# A nanobody against a helical face of GemA

An aspartate projects from a helix of the bacterial regulatory protein GemA, offering its carboxylate to any partner that can supply hydrogen bonds. Around it lie other charged residues, glutamines and a patch of nonpolar side chains. The binder that addresses this site is a nanobody.

Target sequence: MTTNDSPEQRRRDLAMIHLAKKELNLDDDMYRDILQQCCQAESAAELDAPNRRKLLAFFRGRGWGRRDHTQKRPKNINLPDRSRLLRKIGALLAEARRPWSYADTLAKRMYKVDSLTFCKPEHLNGIIAALVKDAQRHGRRTA

Starting nanobody: QVQLVESGGGLVQPGRSLRLSCAASGYPVSKLSMAWYRQAPGKQRELVASIYIRGRTNYADSVKGRFTISRDNGKNTVYLQMNSLKPEDTAVYYCNVRFFDYWGQGTQVTVSS

Modelled complex:
């Protein structure tokens, strides 16, 4: 009796494990120690599906992914996260009585992209930070 | 389940040495990332020394050059050799499996004239 382990699931699990290593800032020795202690394995490639899930649960238990008020959440599940960031930008622009093209100009200047449409979530967060700083300099609300 | 038992603590004069032992059972220390912590009265528990599965060691600045962590896989035991002891080293010393919540009961080290 085996757990279902599609190539797509394996690829997704390994990508998440790699991301967790990076986001938790684990050097190779710490990461290898965790693999050995958690899963009795020398590398993530050796892990079967149950052990990949066990390792991911271990990382989540150490706080990986729990604080998700940033754009660090899984990429495709929360389309509302991009919408939420754009709504925040819209609110800051409205309070400042500025058009959306003001934010497009920030995107061009800060990130060399043609408009907000082409911004990655990290770019949108940077634009929010710039708009918050502008609001603070001019005594406008930012909440 | 891993169980850890510390021993080797005691009362010693400044400048003397002690060796603490952490006997592990239920899992081989050769496959564990191990650490010694200490806690003095009224203070937070602090890391003293650690040893990775592959043998790399780390030490708190306050003990570098005086303390040595080591491991004997045959006896399934981790050691802390403490040389040139100072009154500031007075604490309960705990053995720990890093990244997991496995702790020993602690052993008291008191450095006093």
């Amino acid at each position: 009796m085996t757990t279902n382990d599609s190539p797509e699931q394996r690829r997704r699990d390994l990508a998440m494990i790699h991301l967790a290593k990076k986001e938790l800032n684990l050097d190779d020795d710490m990461y290898r120690d965790i693999l050995q202690q958690c899963c009795q394995a020398e590398s993530a490639a050796e892990l079967d599906a149950p052990n990949r899930r066990k390792l991911l649960a271990f990382f989540r238990g150490r706080g990986w992914g729990r604080r998700d008020h940033t754009q660090k959440r899984p990429k495709n599940i929360n389309l509302p996260d991009r919408s939420r960031l754009l709504r925040k930008i819209g609110a800051l622009l409205a309070e400042a009585r500025r058009p959306w093209s003001y934010a497009d100009t920030l995107a061009k200047r800060m990130y060399k992209v043609d408009s907000l449409t082409f911004c990655k979530p990290e770019h949108l967060n940077g634009i929010i930070a710039a708009l918050v700083k502008d609001a603070q300099r001019h005594g406008r609300r930012t909440a | 389940q891993v169980q850890l038992v510390e021993s080797g603590g005691g009362l010693v004069q400044p400048g003397r040495s002690l060796r603490l032992s952490c006997a592990a059972s239920g899992y081989p220390v050769s496959k564990l990332s191990m650490a010694w912590y200490r806690q003095a009265p009224g203070k937070q528990r602090e890391l003293v020394a650690s040893i990775y599965i592959r043998g790399r060691t780390n030490y708190a600045d306050s003990v570098k050059g005086r303390f040595t962590i080591s491991r004997d896989n045959g006896k399934n035991t981790v050691y802390l050799q403490m040389n040139s002891l100072k009154p500031e080293d007075t604490a309960v010393y705990y053995c720990n499996v890093r990244f997991f919540d496995y702790w020993g009961q602690g052993t008291q080290v008191t450095v006093s004239s």

All structures and binding effects described here are computed, and none has been measured. Residues are numbered sequentially along each chain, without an antibody numbering scheme.

The aspartate is target Asp33, and in the starting model it accepts hydrogen bonds from binder Ser33 in CDR1 and the backbone of binder Ile53 in CDR2. CDR2 also reaches target Asp27 and Asp29, while CDR3 covers target Met30, Ile34, Gln37, Cys38 and Phe58. Each step mutates the current lead, the best design so far, and is judged against it.

## Around the central aspartate

The first step, Ser33Arg, ranks far worse than the starting design in the prediction. The binder's serine hydrogen-bonds to target Asp33 and nestles against it, with a backbone hydrogen bond to target Gln37. With arginine, the nanobody cannot be placed reliably. Although the new charge complements the aspartate, there is probably no room for so long a side chain.

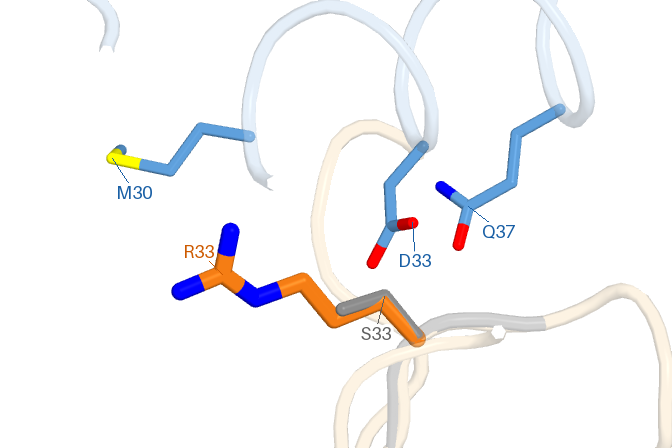
Ser33Arg laid onto the earlier pose, with the old side chain in gray, the new one in orange, and target Met30, Asp33 and Gln37 in blue. In every panel, a dashed line is a polar contact in that particular model; some don't hold up in repeat predictions, and the text doesn't count them.

Tyr52Phe + Asn58Asp outperforms the start in silico and becomes the current lead. Binder Tyr52 lies against target Asp29 and Met30; in a shifted pose, phenylalanine keeps these contacts and also reaches Asp33. Binder position 58 makes no lasting contact before or after. Shedding the hydroxyl may let the ring settle closer, but this step cannot separate the two mutations.

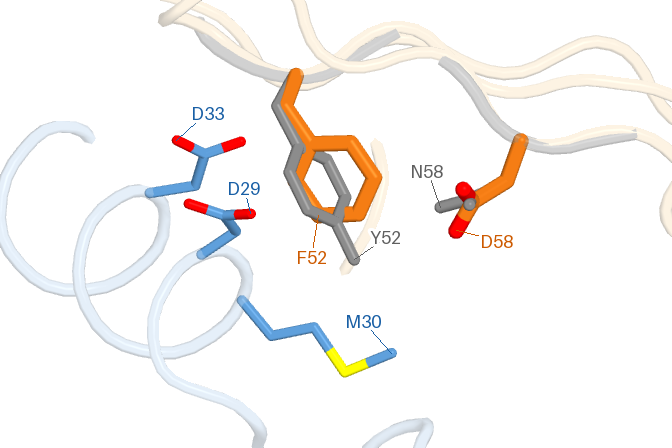
Tyr52Phe + Asn58Asp, with the old binder laid onto the new pose beside target Asp29, Met30 and Asp33.

## CDR3 and the charged flank of CDR2

Phe100Tyr leaves predicted affinity about level and is not kept. Binder Phe100 rests on target Gln37, Cys38 and Phe58. Tyrosine holds on to Gln37 and Phe58 but leaves Cys38 as the pose moves. The shared ring seems to do the work, with no evident benefit from the hydroxyl.

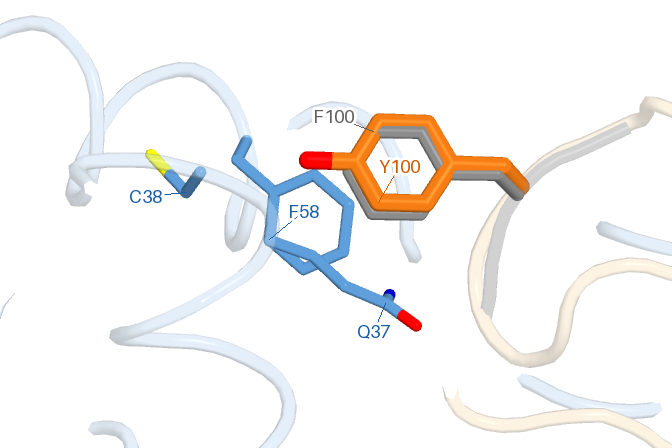
Phe100Tyr, with the old binder laid onto the new pose beside target Gln37, Cys38 and Phe58.

With Arg54Pro + Asp101Ser, predicted affinity decreases sharply. Binder Arg54 leans on target Arg32 despite their like charges, and binder Asp101 only grazes target Arg62. The variant has no dependable pose. Proline restricts the backbone and could distort CDR2 next to the hydrogen bond made by binder Ile53, though Asp101Ser may share the blame.

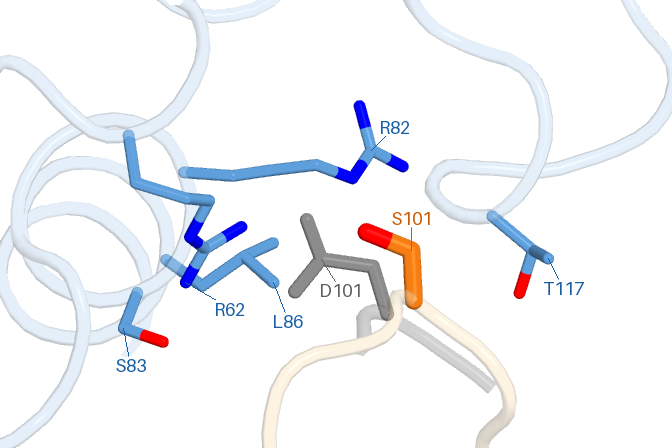
Asp101Ser laid onto the earlier pose, near target Arg62, Arg82, Ser83, Leu86 and Thr117.

Arg98Gln comes out ahead in the prediction and is carried forward. Both residues make a backbone hydrogen bond to target Gln37, so although the pose shifts, the contacts do not explain the gain. A shorter, neutral side chain may simply be easier to accommodate in this loop.

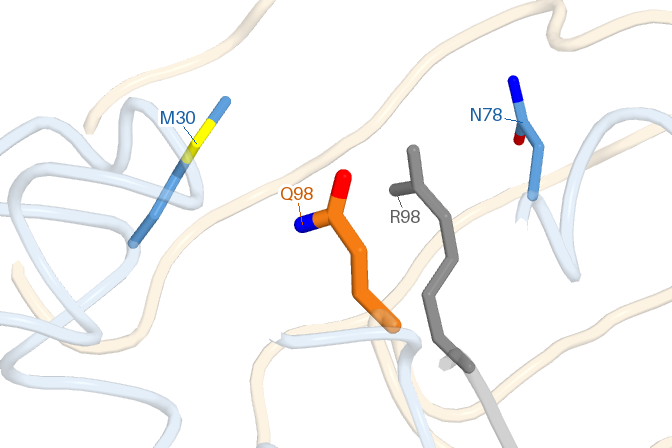
Arg98Gln, shown with target Met30 and Asn78.

Ile53Thr + Arg56Asp underperforms badly in silico. In the current lead, binder Ile53 presses against target Asp33 and Gln36, while binder Arg56 forms salt bridges with target Asp27 and Asp29. No convincing complex emerges after the change. Placing a carboxylate beside these aspartates would plausibly turn attraction into repulsion, and threonine offers less nonpolar surface than isoleucine, but neither effect is isolated.

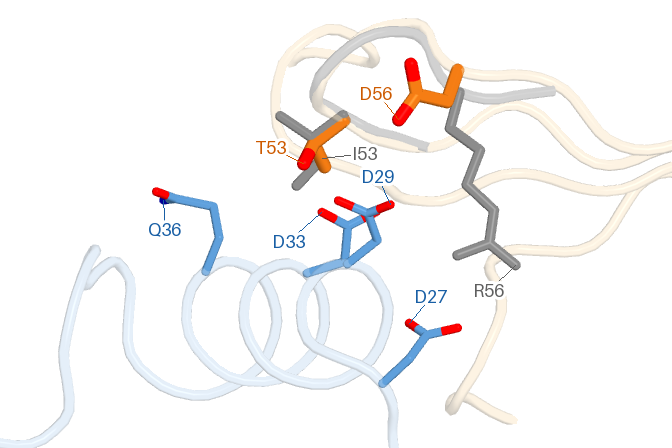
Ile53Thr + Arg56Asp laid onto the earlier pose, with target Asp27, Asp29, Asp33 and Gln36.

## CDR1 and its neighboring loops

Ser33Gly ranks worse than the current lead. The pose shifts and the backbone hydrogen bond to target Gln37 survives, as it needs no side chain. The hydrogen bond and close fit with target Asp33 both disappear, which probably accounts for the lower predicted affinity.

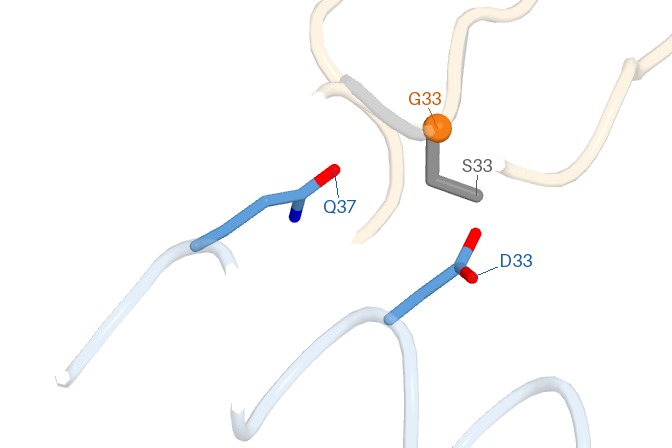
Ser33Gly, with the old binder laid onto the new pose beside target Asp33 and Gln37.

Arg56Asn + Phe99Lys comes out far behind in the prediction. Beforehand, binder Arg56 pairs with target Asp27 and Asp29, and binder Phe99 covers target Met30 and Ile34, with a backbone hydrogen bond to target Arg62. Afterward the nanobody's placement is uncertain. Asparagine cannot form salt bridges, and lysine brings a charge to a nonpolar surface, where giving up its surrounding water is costly. Either could be responsible.

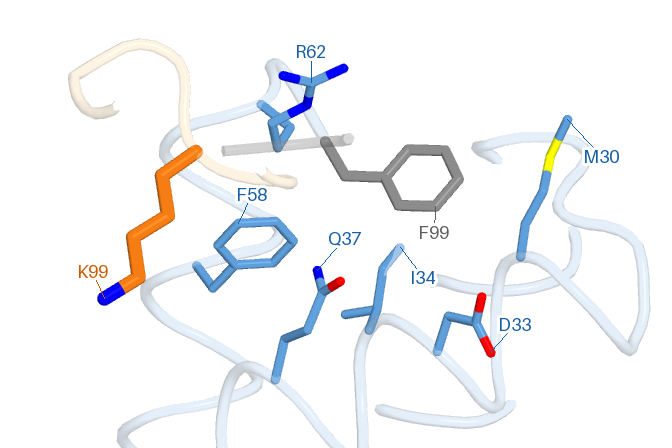
Phe99Lys laid onto the earlier pose, among target Met30, Asp33, Ile34, Gln37, Phe58 and Arg62.

With Met34Ile, predicted affinity increases, and the variant becomes the current lead. Binder position 34 has no stable contact with the target in either form. The pose adjusts, however, and binder Val97 takes over from binder Leu32 in touching target Gln37. This position usually faces the core of a nanobody, so the stiffer, branched side chain may act indirectly by changing how the loops sit.

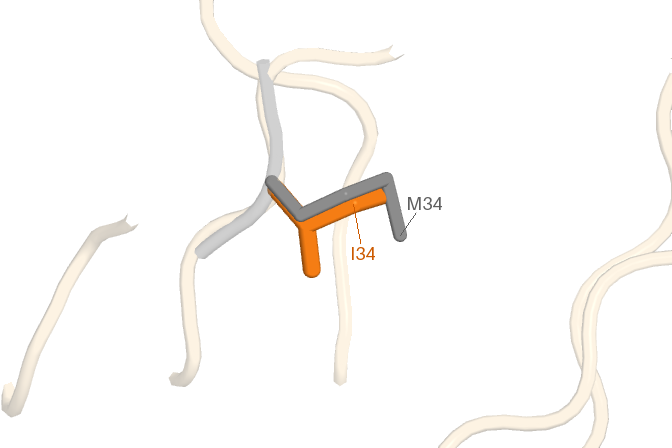
Met34Ile, with the old binder laid onto the new pose and no target residue close enough to be drawn.

Ser33Phe + Arg54Tyr ranks far worse. In the current lead, target Asp33 receives both the hydrogen bond from binder Ser33 and a salt bridge from binder Arg54, which still lies along target Arg32. The variant yields no trustworthy pose. Phenylalanine lacks the hydroxyl and tyrosine lacks the charge, and a ring at binder position 33 probably crowds the helix too.

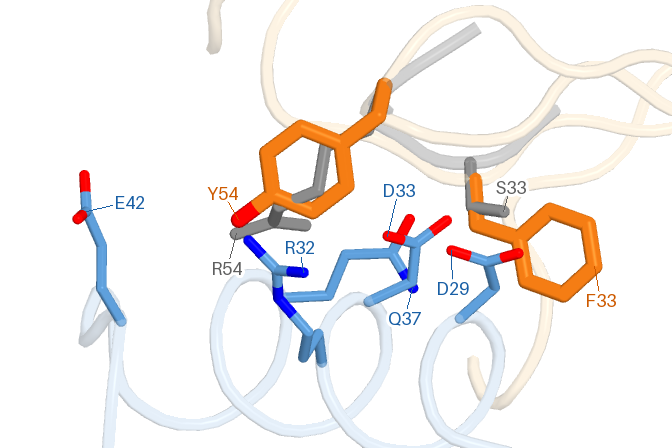
Ser33Phe + Arg54Tyr laid onto the earlier pose, with target Asp29, Arg32, Asp33, Gln37 and Glu42.

For Ser33Gly + Phe52Tyr, predicted affinity is lower. In a shifted pose, tyrosine meets target Asp29, Met30 and Asp33 just as phenylalanine does. Glycine merely brushes Asp33, and the serine's hydrogen bonds to target Asp33 and Gln37 are gone. Since Ser33Gly also loses ground alone, it is the likelier cause.

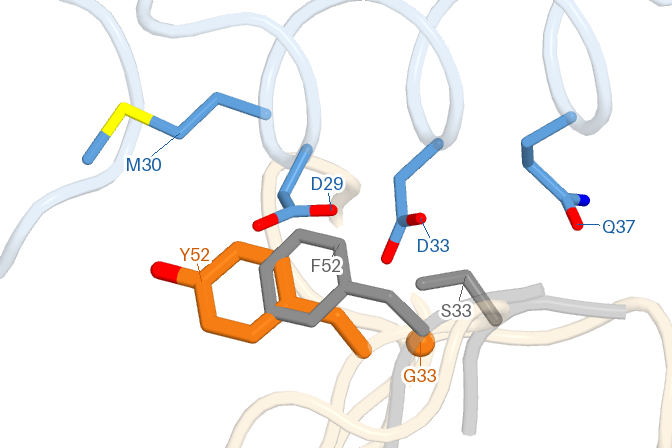
Ser33Gly + Phe52Tyr, shown with target Asp29, Met30, Asp33 and Gln37.

## The nonpolar patch and the adjoining helix face

Phe100Lys underperforms by a wide margin in silico. The binder's ring spans target Gln37, Cys38 and Phe58, whereas lysine retains only Gln37. As the pose moves, binder Lys31 parts from target Gln36 and binder Val97 from Gln37. Given that tyrosine is tolerated here, the patch appears to need a broad aromatic surface, which a flexible, charged chain cannot supply.

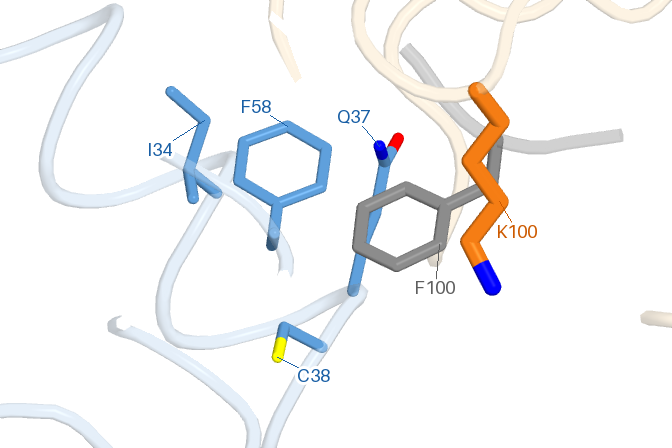
Phe100Lys, shown with target Ile34, Gln37, Cys38 and Phe58.

Arg54Tyr, now made alone, comes out behind in the prediction. The pose shifts, with tyrosine still lying against target Arg32. The close approach of like charges is relieved, but the salt bridge to target Asp33 is lost. That attraction apparently outweighs the repulsion, a reminder to weigh all of a residue's partners before treating one unfavorable pairing as a flaw.

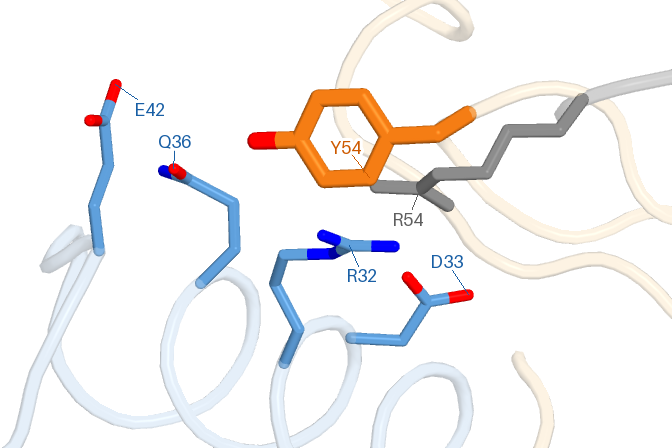
Arg54Tyr, shown with target Arg32, Asp33, Gln36 and Glu42.

Ser33Ala brings a large decrease in predicted affinity. Alanine still touches target Asp33 and keeps the backbone hydrogen bond to target Gln37, but has no hydroxyl to offer the carboxylate. This is the cleanest sign that the serine's hydrogen bond matters, since small size alone is not enough. The contacts do not show why alanine costs more than glycine; perhaps its methyl shields the charge from water without giving it a partner.

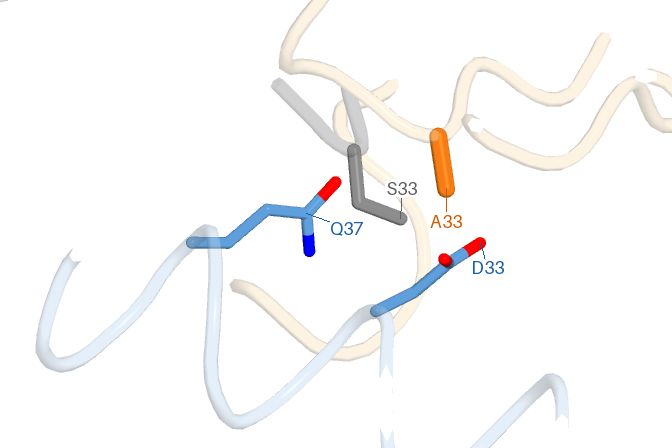
Ser33Ala, shown with target Asp33 and Gln37.

Phe99Val ranks worse in the prediction. Binder Phe99 sits on target Met30 and Ile34. In a rearranged pose, valine leaves Met30, touches target Asp33, Ile34, Gln37 and Phe58, and makes a backbone hydrogen bond to target Arg62. Elsewhere, binder Phe100 trades target Cys38 for Thr117, binder Asp101 hydrogen-bonds to target Ser83, and binder Arg45 nears the like-charged target Arg87. Binder Val97 and Gln98 both lose hold of target Gln37. The new contacts apparently fail to repay the loss of the arrangement that the larger ring supports.

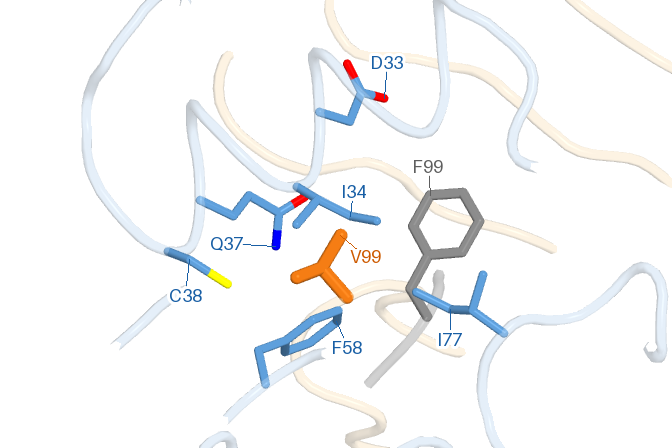
Phe99Val, with the old binder laid onto the new pose beside target Asp33, Ile34, Gln37, Cys38, Phe58 and Ile77.

With Ile53Phe, predicted affinity is far lower. Binder Ile53 fits against target Asp33 and Gln36 while its backbone hydrogen-bonds to the aspartate, and the phenylalanine variant cannot be positioned with any certainty. Both residues are hydrophobic, so shape is the probable difficulty: a large, flat ring may hold the backbone away from its partner.

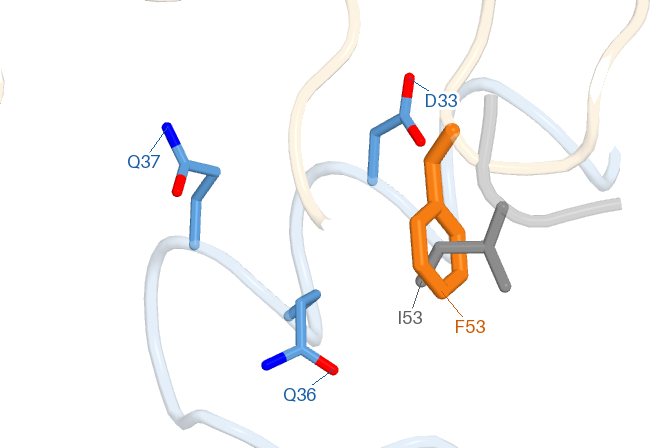
Ile53Phe, shown with target Asp33, Gln36 and Gln37.

Ser33Gly + Phe100Tyr underperforms the current lead in silico. Tyrosine preserves the ring's contacts with target Gln37, Cys38 and Phe58 and adds a hydrogen bond to the Cys38 backbone, while binder Arg54 gains a salt bridge to target Asp28. Glycine keeps its backbone bond to Gln37 but gives up target Asp33. In keeping with the two single mutations, losing the serine seems to cost more than the additions return.

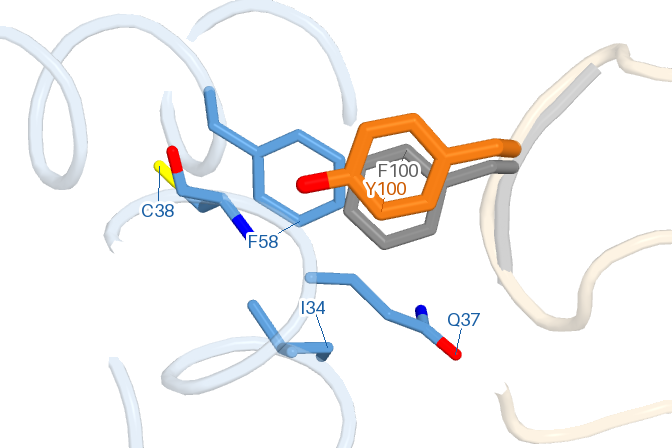
Phe100Tyr, shown with target Ile34, Gln37, Cys38 and Phe58.

## The assembled interface

The best design overall carries Met34Ile + Tyr52Phe + Asn58Asp + Arg98Gln. It ranks far better than the start in the prediction, and its interface is modelled with confidence. Of the changed side chains, only Phe52 lies steadily against the target. At the periphery, binder Gln44 in the framework touches target Ile77.

Final nanobody: QVQLVESGGGLVQPGRSLRLSCAASGYPVSKLSIAWYRQAPGKQRELVASIFIRGRTDYADSVKGRFTISRDNGKNTVYLQMNSLKPEDTAVYYCNVQFFDYWGQGTQVTVSS

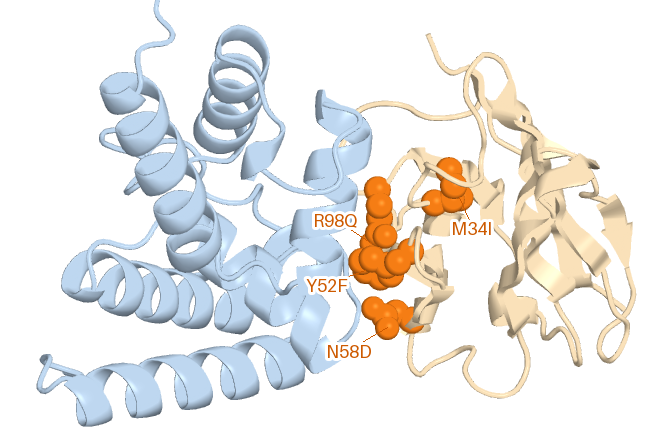
The whole final complex, with the target in pale blue, the binder in pale orange and the side chains that differ from the start as orange spheres.

## What GemA asks of a binder

The predictions favor a binder that surrounds target Asp33 with polar partners: a serine hydroxyl at position 33, the backbone of an isoleucine at 53 and an arginine at 54. Beside them, the favored design places phenylalanine at 52 over target Asp29 and Met30, and arginine at 56 against target Asp27 and Asp29, although these two positions are only ever changed alongside others.

On the nonpolar patch the predictions favor aromatic rings, with binder Phe99 over target Met30 and Ile34, and phenylalanine or tyrosine at binder position 100 against target Gln37 and Phe58. They also prefer isoleucine at binder position 34 and glutamine at 98, probably for indirect reasons.

The changes they disfavor are removing the hydroxyl or adding bulk at binder position 33, putting an aromatic ring at 53 or 54, shrinking 99 to valine and bringing lysine onto the nonpolar patch. On the weaker evidence of paired mutations, they also argue against proline at 54 and against removing or reversing the positive charge at 56.